Designing a minibinder against dynein axonemal light chain 1

The target is dynein axonemal light chain 1 from Euteleostomi, a component of the motors that drive cilia.

Target sequence, possibly one domain of the protein: MALKEALSRWEKKTGEKASEAKEIKLYGQIPPIEKLDPSLSTLTNCEKLSLSTNCIEKMTNFNGLKNLKILSLGRNNIKSFSGLEPIGDTLVELWISYNLIEKLSGVNYLRNLKVLYMSNNLVKDWGKECFSWRLDGESL

The site spans several strands and neighboring loops, with a mix of aromatic, aliphatic, polar and charged side chains.

The starting binder has 63 residues: MRKRRITVFFPADAEGPTDGNVVMIVFDEDGAPTLPENPDADDPNFPKLEPENYRPEVVEVEV

Structure prediction before any mutation:
């Protein structure tokens, strides 16, 4: 399903305009959302967006989300942080567990980020990508 | 190259954080962070984050 259709269904269910809403929950859509089409860019007032439990692979069209603080993308098919650069000055929390991310490249563009939840991804090499860890057992 | 302190959360029964057991990173400069609230707590498909099952550790990373 395209995001535009999911947003239309959300508007009918809630009675709110998506372009005016501060919080939009689109988790677990049936059929699942597969594409973040340009309708995503119309969510200019959205501060909290949940797109978890869908089939999203490409993160794109975030350029209009100028107020977004909290983004949930858990349980999708995302392979990297590419595409989040437009929200890097405002995003505070990114919940992106159960995806296919192998590398942390791009996370440094999220300059206001305070929380990154990304359990159950494919990162093998935290110290070589963007972070060095003390992983030798001396950490307590 | 800059170094920064972050807090990582991992299973409370583990000896320490590893590449495979870290669940969350908190970019908190003021010390003892708490496990943040799950924005999808009402989604039945997400596992519940029980605070007692995880512990924090401050680690130094390059950014």
């Amino acid at each position: 399903m395209a995001l535009k259709e999911a947003l239309s269904r959300w508007e009918k269910k809630t009675g709110e305009k998506a372009s005016e809403a501060k919080e939009i929950k689109l988790y677990g859509q049936i059929p699942p959302i597969e594409k973040l089409d340009p309708s995503l860019s119309t969510l200019t007032n959205c501060e909290k967006l949940s797109l978890s439990t869908n089939c999203i692979e490409k993160m794109t069209n975030f350029n209009g989300l100028k107020n977004l603080k909290i983004l949930s993308l858990g349980r999708n098919n995302i392979k990297s942080f590419s595409g989040l650069e437009p929200i890097g000055d405002t995003l505070v929390e990114l919940w992106i567990s159960y995806n296919l991310i192998e590398k942390l490249s791009g996370v440094n563009y999220l300059r206001n980020l305070k929380v990154l939840y990304m359990s159950n991804n494919l990162v093998k090499d935290w110290g070589k990508e963007c972070f060095s860890w003390r992983l030798d057992g001396e950490s307590l | 190259m800059r170094k920064r302190r972050i807090t990582v959360f991992f299973p409370a029964d583990a000896e320490g954080p590893t590449d495979g057991n870290v669940v969350m990173i908190v970019f908190d400069e003021d010390g003892a962070p708490t496990l943040p609230e799950n924005p999808d707590a009402d989604d039945p498909n997400f596992p519940k984050l029980e605070p007692e099952n995880y512990r924090p550790e401050v680690v130094e990373v390059e950014v």

All structures, and all verdicts on whether binding rises, falls or holds, are computed rather than measured. Each step changes the binder and is compared with the running best, initially the starting design.

Is predicted binding to the target diminished in the N38D variant? No, it is about the same. This binder loop position trades an amide for a negative charge, but neither version settles reliably on the target, so there are no contacts to interpret. The starting design stays.

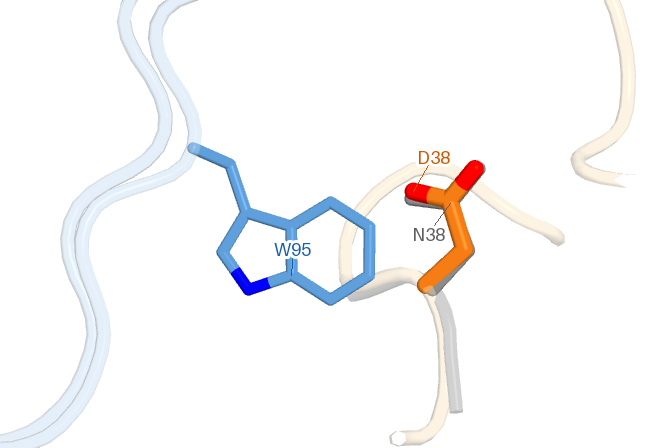
N38D is shown near target Trp95, with the old side chain gray, the new one orange and target residues blue. In every panel, a dashed line is a polar contact in that particular model; only those that persist from model to model count as bonds in the text.

What's the predicted effect of R55Q on binding? Neutral. Removing a positive charge from the binder's third strand leaves its placement just as uncertain, and the change is dropped.

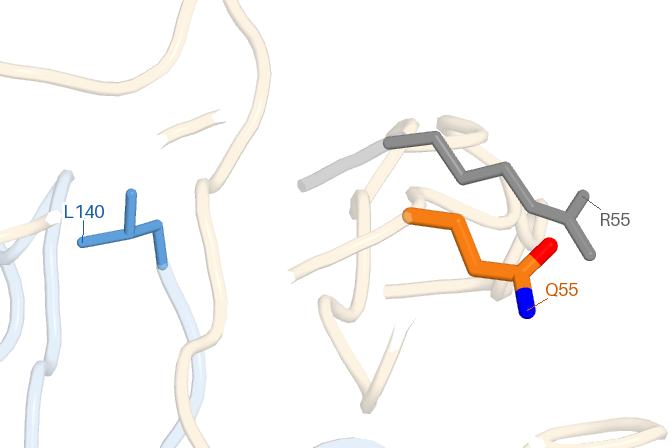
R55Q is shown with target Leu140.

Is predicted binding enhanced by D19P? Yes, enhanced. The binder now has a credible position, with Pro19 in its loop resting against target Asp125 and Trp126 and making a backbone hydrogen bond to Trp126. Proline may help by stiffening the loop, offering a nonpolar ring and removing a negative charge beside the target's aspartate. This becomes the running best.

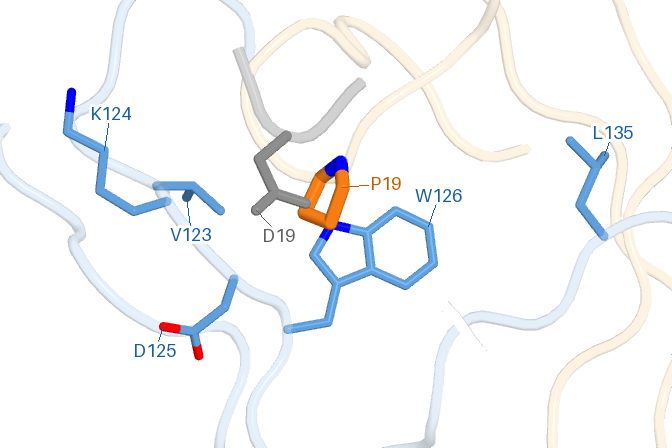
D19P is shown with target Lys124, Asp125 and Trp126.

Is a variant with both V26F and N38D expected to bind better or worse than the running best? Better. In the binder's second strand, Val26 only grazes target Lys114, whereas the larger Phe26 lies against target Val115. Binder residue 38 touches target Trp95 as either Asn or Asp. Binder Pro39 gains target Ser72, while binder Leu49 leaves Trp95. The new nonpolar contact is a plausible benefit, but N38D was tested alone only without a reliable pose, so the credit cannot be divided. Both changes carry forward.

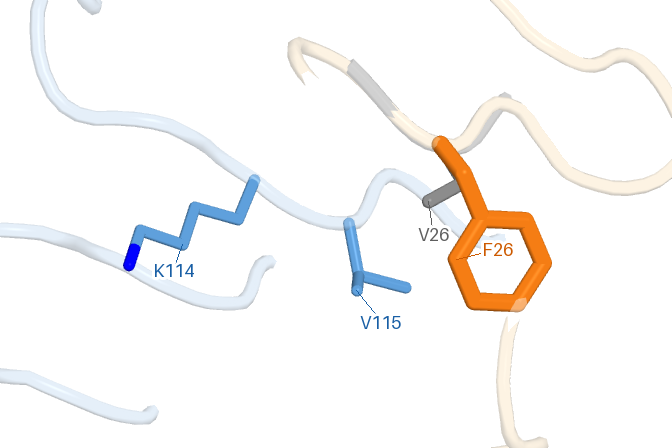
V26F is shown with target Lys114 and Val115.

Does the model say M24V helps, hurts or is neutral? It hurts. Met24, in the binder's second strand, reaches target Trp95, Val115 and Tyr117, while valine retains only Tyr117. A short, branched side chain probably cannot span this nonpolar patch as flexible methionine does. Met24 stays.

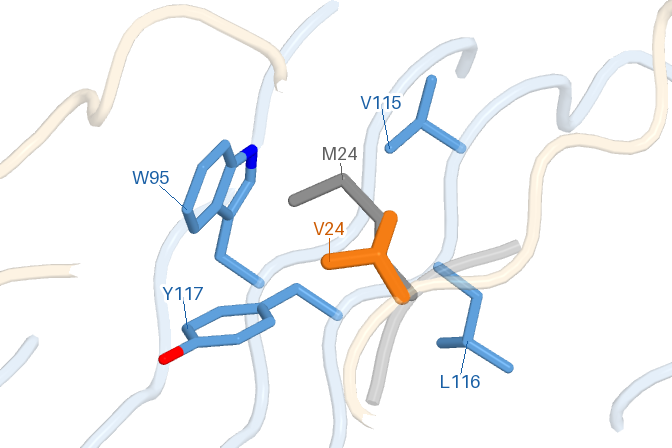
M24V is shown with target Trp95, Val115 and Tyr117.

Is modelled binding diminished by K3R? No, it is essentially undiminished. Lys3, in the binder's first strand, has no lasting contact with the target. Arginine brings its positive charge near target Arg134, a potentially repulsive pairing with no evident cost here. The change is not kept.

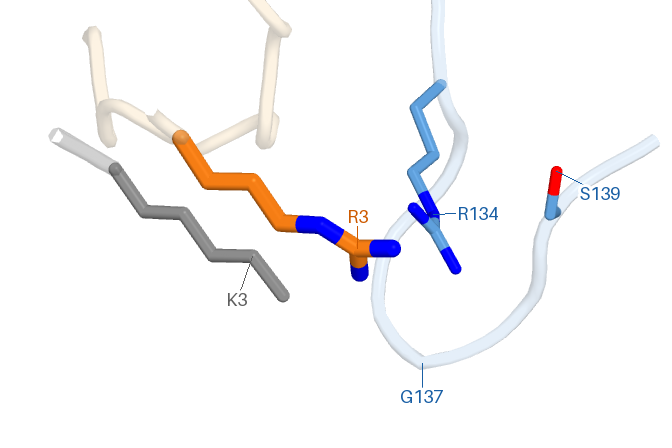
K3R is shown with target Arg134, Gly137 and Ser139.

What's the computed effect of P19F on binding? Strongly negative. Phenylalanine preserves the binder loop's packing and backbone hydrogen bond with target Trp126 but loses target Asp125. Binder Ile6 and Ile25 gain target Phe131, yet binder Val23 loses its backbone pairing with target Ser119, and binder Val22 and Ile25 leave target Met118 and Leu116, respectively. This suggests that proline's compact, constrained shape positions the neighboring strand in a way that a bulky aromatic cannot. Pro19 stays.

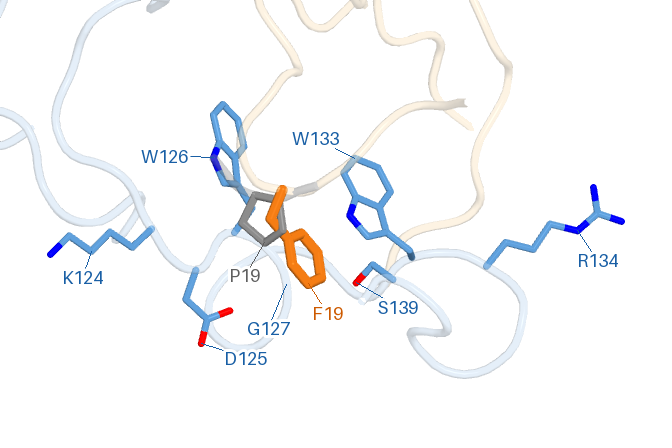
P19F is shown with target Asp125, Trp126 and Trp133.

Is predicted binding enhanced by V22I together with P39L? No, diminished. Both positions lie in binder loops. Ile22 adds target Trp133 to valine's contacts with target Met118 and Trp126. Leu39 keeps target Ile70 but abandons Ser72 and Trp95 for the target's Lys25, Lys48, Leu49 and Ser50. Binder Glu37 gains a salt bridge to target Lys48, while binder Asp42 loses one to target Lys25. Losing proline may rearrange the loop, but neither change is isolated, and both are dropped.

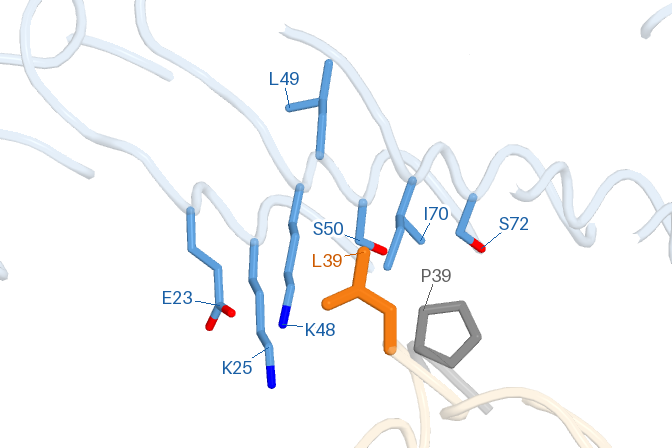
P39L is shown with target Lys25, Lys48, Ser50, Ile70 and Ser72.

Should D38Q be expected to bind better or worse than the running best? Worse. Glutamine, longer and uncharged, still lies against target Trp95. Neighboring binder Pro39 loses target Ile70, hinting at a shifted loop, but contacts are gained elsewhere and the cause is unclear. Asp38 stays.

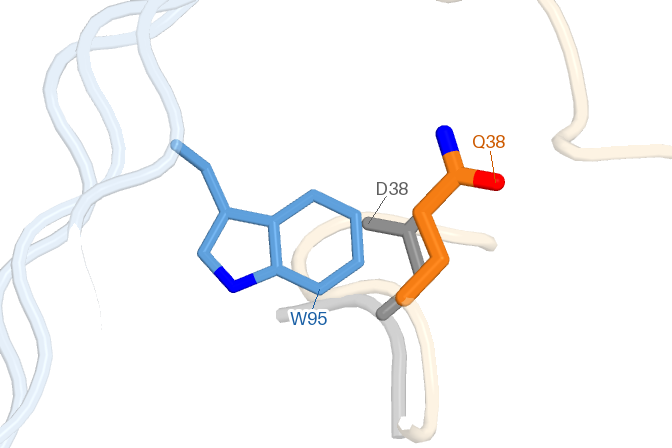
D38Q is shown with target Trp95.

How does F46L rate in the prediction: helpful, harmful or neutral? Helpful. In this binder loop, Phe46 touches target Ser52, Gly74 and Arg75, while Leu46 sits against target Gly74 and Tyr98. Binder Asp43 gains hydrogen bonds to target Ser52 and Thr53, and binder Asn45 meets Thr53, although binder Asp40 loses its bond to target Ser50. The smaller leucine may leave room for its polar neighbors while still supplying nonpolar packing. F46L joins the running best.

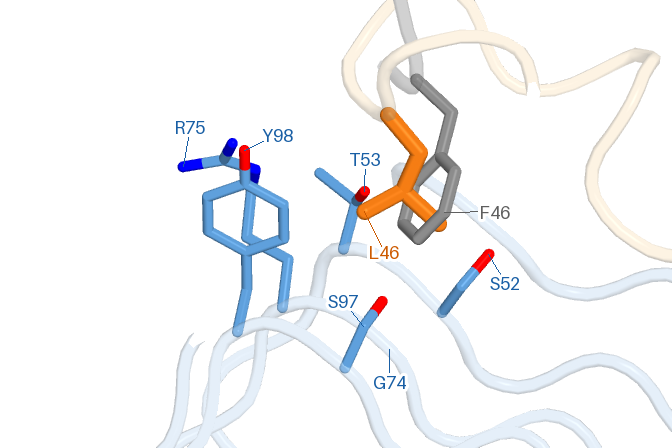
F46L is shown with target Ser52, Thr53, Gly74, Arg75 and Tyr98.

Is predicted binding diminished when K3R is made on this newer running best? No, it holds about level. Unlike the binder's lysine, arginine packs against target Arg134, but it also brings like charges together, and the effects may cancel. Lys3 stays.

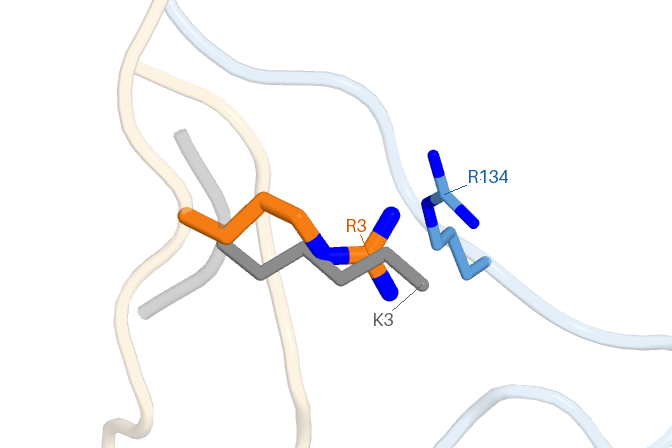
K3R is shown with target Arg134.

What's the modelled effect of L46A plus E62N on binding? Negative. Binder Ala46 gives up leucine's packing on target Gly74 and Tyr98 and merely brushes target Arg75. In the binder's third strand, Glu62 pairs its backbone with target Ser132 and forms a salt bridge with target Arg134, whereas neutral Asn62 has only a hydrogen bond to Ser132. Either loss could account for the decline, and neither change is kept.

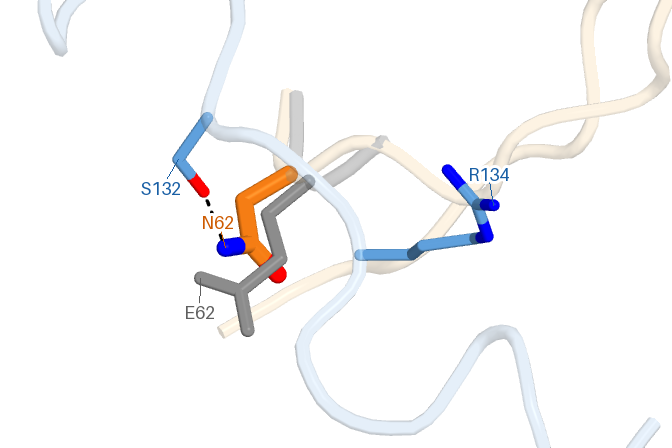
E62N is shown with target Ser132 and Arg134.

Is computed binding enhanced by I25Y? No, diminished. Ile25, in the binder's second strand, pairs its backbone with target Leu116 and nestles against target Leu116, Met118 and Trp126. Tyrosine keeps the pairing, reaches target Leu104 and Trp133, and hydrogen bonds to Trp126 instead of packing on it. Binder Ile6 and Pro19 lose their respective packing and backbone bond with Trp126, so the large ring probably crowds its neighbors. Ile25 stays.

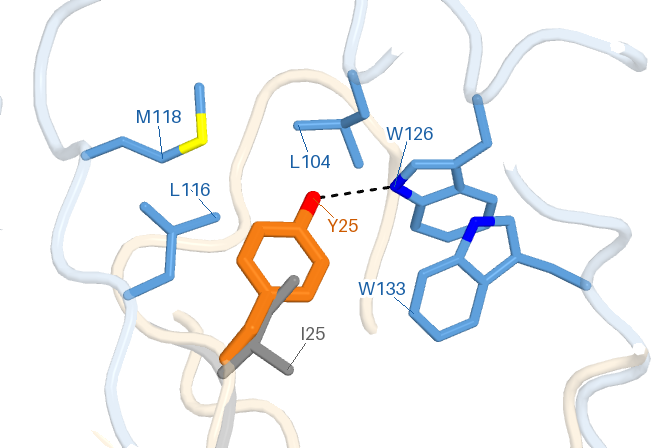
I25Y is shown with target Leu104, Leu116, Met118, Trp126 and Trp133.

Is the F9L variant predicted to bind better or worse than the running best? Better. Neither side chain at this position in the binder's first strand makes steady contact with the target. Elsewhere, binder Asp28 loses a salt bridge to target Lys114 and binder Leu49 leaves target Trp95. The contacts do not explain the gain, which might arise within the binder's own fold. F9L carries forward.

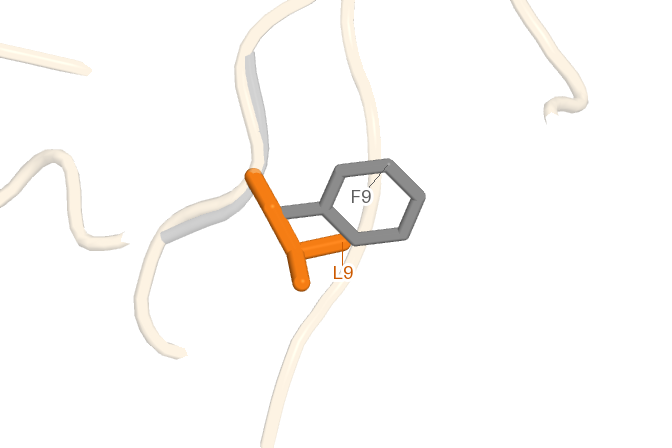
F9L is shown with no target residue close enough to draw.

Does V23I help, hurt or leave predicted binding alone? It leaves it about the same. Both residues pair the binder's second strand with the backbone of target Met118 and Ser119 and pack on Ser119. Isoleucine also reaches target Tyr117, to no clear benefit, which suggests that the backbone matters more here. Val23 stays.

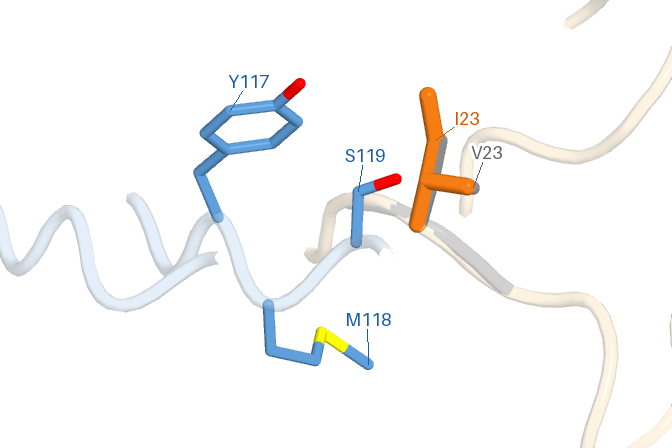
V23I is shown with target Tyr117, Met118 and Ser119.

Is modelled binding diminished by I25F combined with V63A? Yes, diminished. Binder Phe25 keeps target Leu116 and Met118 but loses target Trp126, as do binder Ile6 and Pro19 in their respective packing and backbone bond. At the binder's tip, Ala63 loses valine's contact with target Phe131. The echo of I25Y suggests that aromatics fit poorly at position 25, though V63A may contribute. Both are dropped.

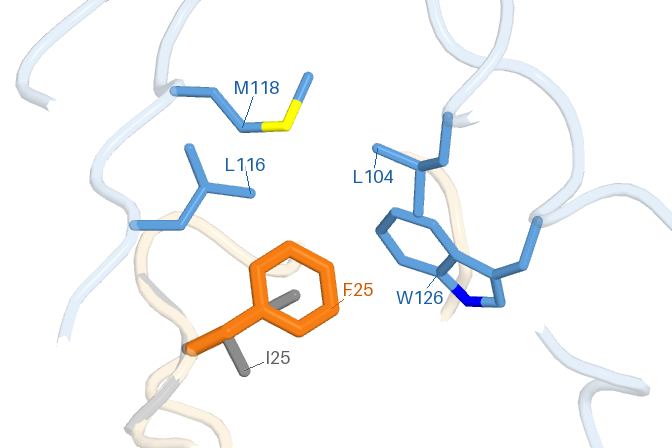
I25F is shown with target Leu104, Leu116, Met118 and Trp126.

What's the predicted effect of D38P on binding? Neutral. Proline lies against target Trp95 as aspartate does, while binder Asp40 trades a hydrogen bond to target Ser52 for contact with target Ser72. A negative charge thus seems unnecessary at this loop position, but Asp38 stays.

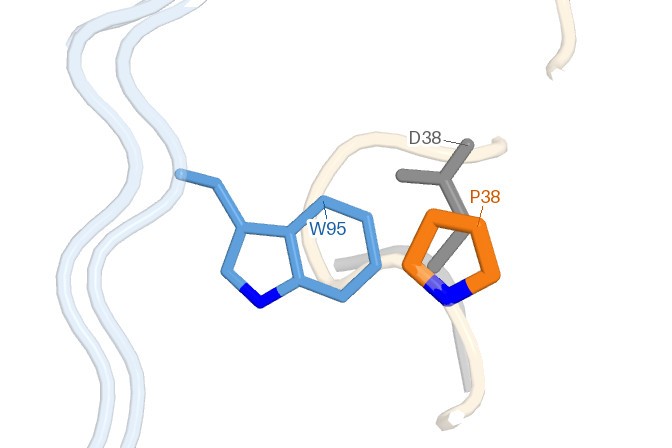
D38P is shown with target Trp95.

Is predicted binding enhanced by T18V? No, sharply diminished. Binder Thr18 only skims target Trp133, and valine has no steady contact. However, adjacent binder Pro19 loses target Asp125 and Trp126, including its backbone hydrogen bond. Valine is similar in size to threonine but lacks the hydroxyl, which may help hold this loop in shape. Thr18 stays.

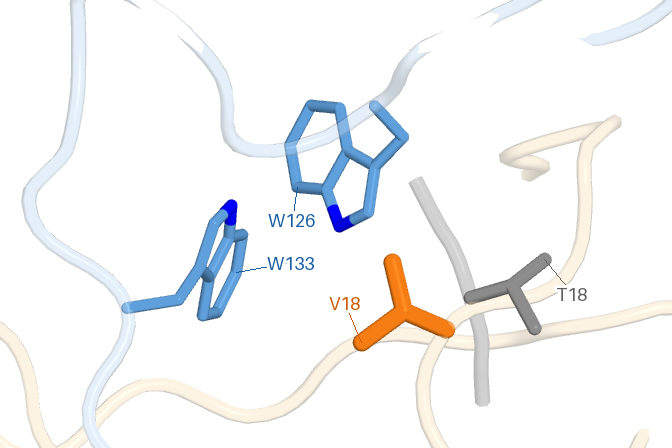
T18V is shown with target Trp126 and Trp133.

Would V8E be expected to bind better or worse than the running best? Far worse. Val8, in the binder's first strand, makes only glancing contact with target Trp126. Glutamate hydrogen bonds to it, but binder Ile6, Pro19 and Val22 lose their packing on target Trp126, Trp133 and Met118, respectively. A charge in this nonpolar cluster probably costs more than the bond repays. Val8 stays.

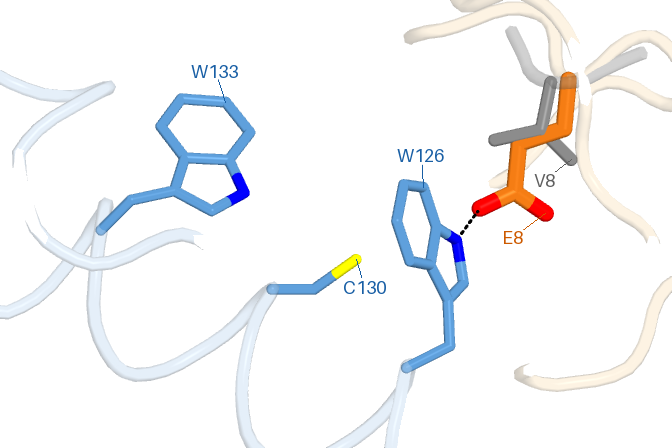
V8E is shown with target Trp126, Cys130 and Trp133.

The best design overall carries F9L, D19P, V26F, N38D and F46L. It has a confidently modelled interface and is predicted to bind far better than the start.

Final sequence: MRKRRITVLFPADAEGPTPGNVVMIFFDEDGAPTLPEDPDADDPNLPKLEPENYRPEVVEVEV

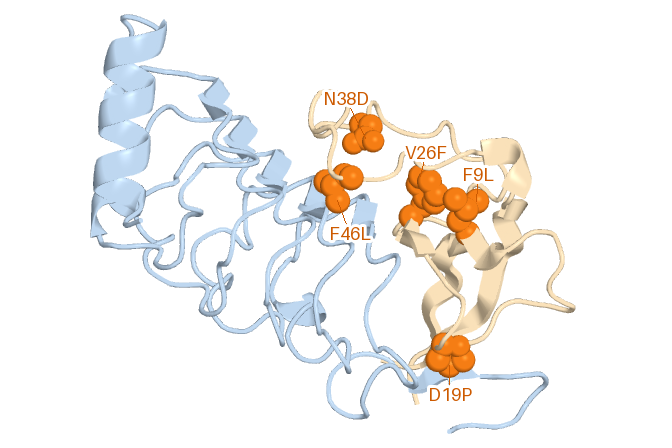
The final complex shows the target in pale blue and the binder in pale orange, with side chains that differ from the start as orange spheres.

The predictions favor a binder that pairs backbones with this target: binder Val23 with target Met118 and Ser119, binder Ile25 with target Leu116, binder Phe27 with target Lys114, and binder Glu62 with target Ser132. Around target Trp126 and Trp133, they favor compact nonpolar binder residues, namely Ile6, Pro19, Val22 and Ile25, with Val8 and Thr18 in apparent support. Long, flexible binder Met24 suits target Trp95, Val115 and Tyr117, with binder Phe26 also covering Val115. Leucine at binder position 46 suits target Gly74 and Tyr98, and leucine is also preferred at 9, away from the interface.

The modelled polar contacts place binder Asp40 and Asp43 against the target's serines and threonine, binder Asp42 by target Lys25, and binder Glu60 and Glu62 by target Arg134, though none was changed alone. Binder positions 3 and 23 tolerate conservative changes, and 38 accepts proline but not glutamine. The predictions argue against aromatics at binder positions 19 and 25, glutamate at 8, and valine at 18 or 24, even where a change adds contacts.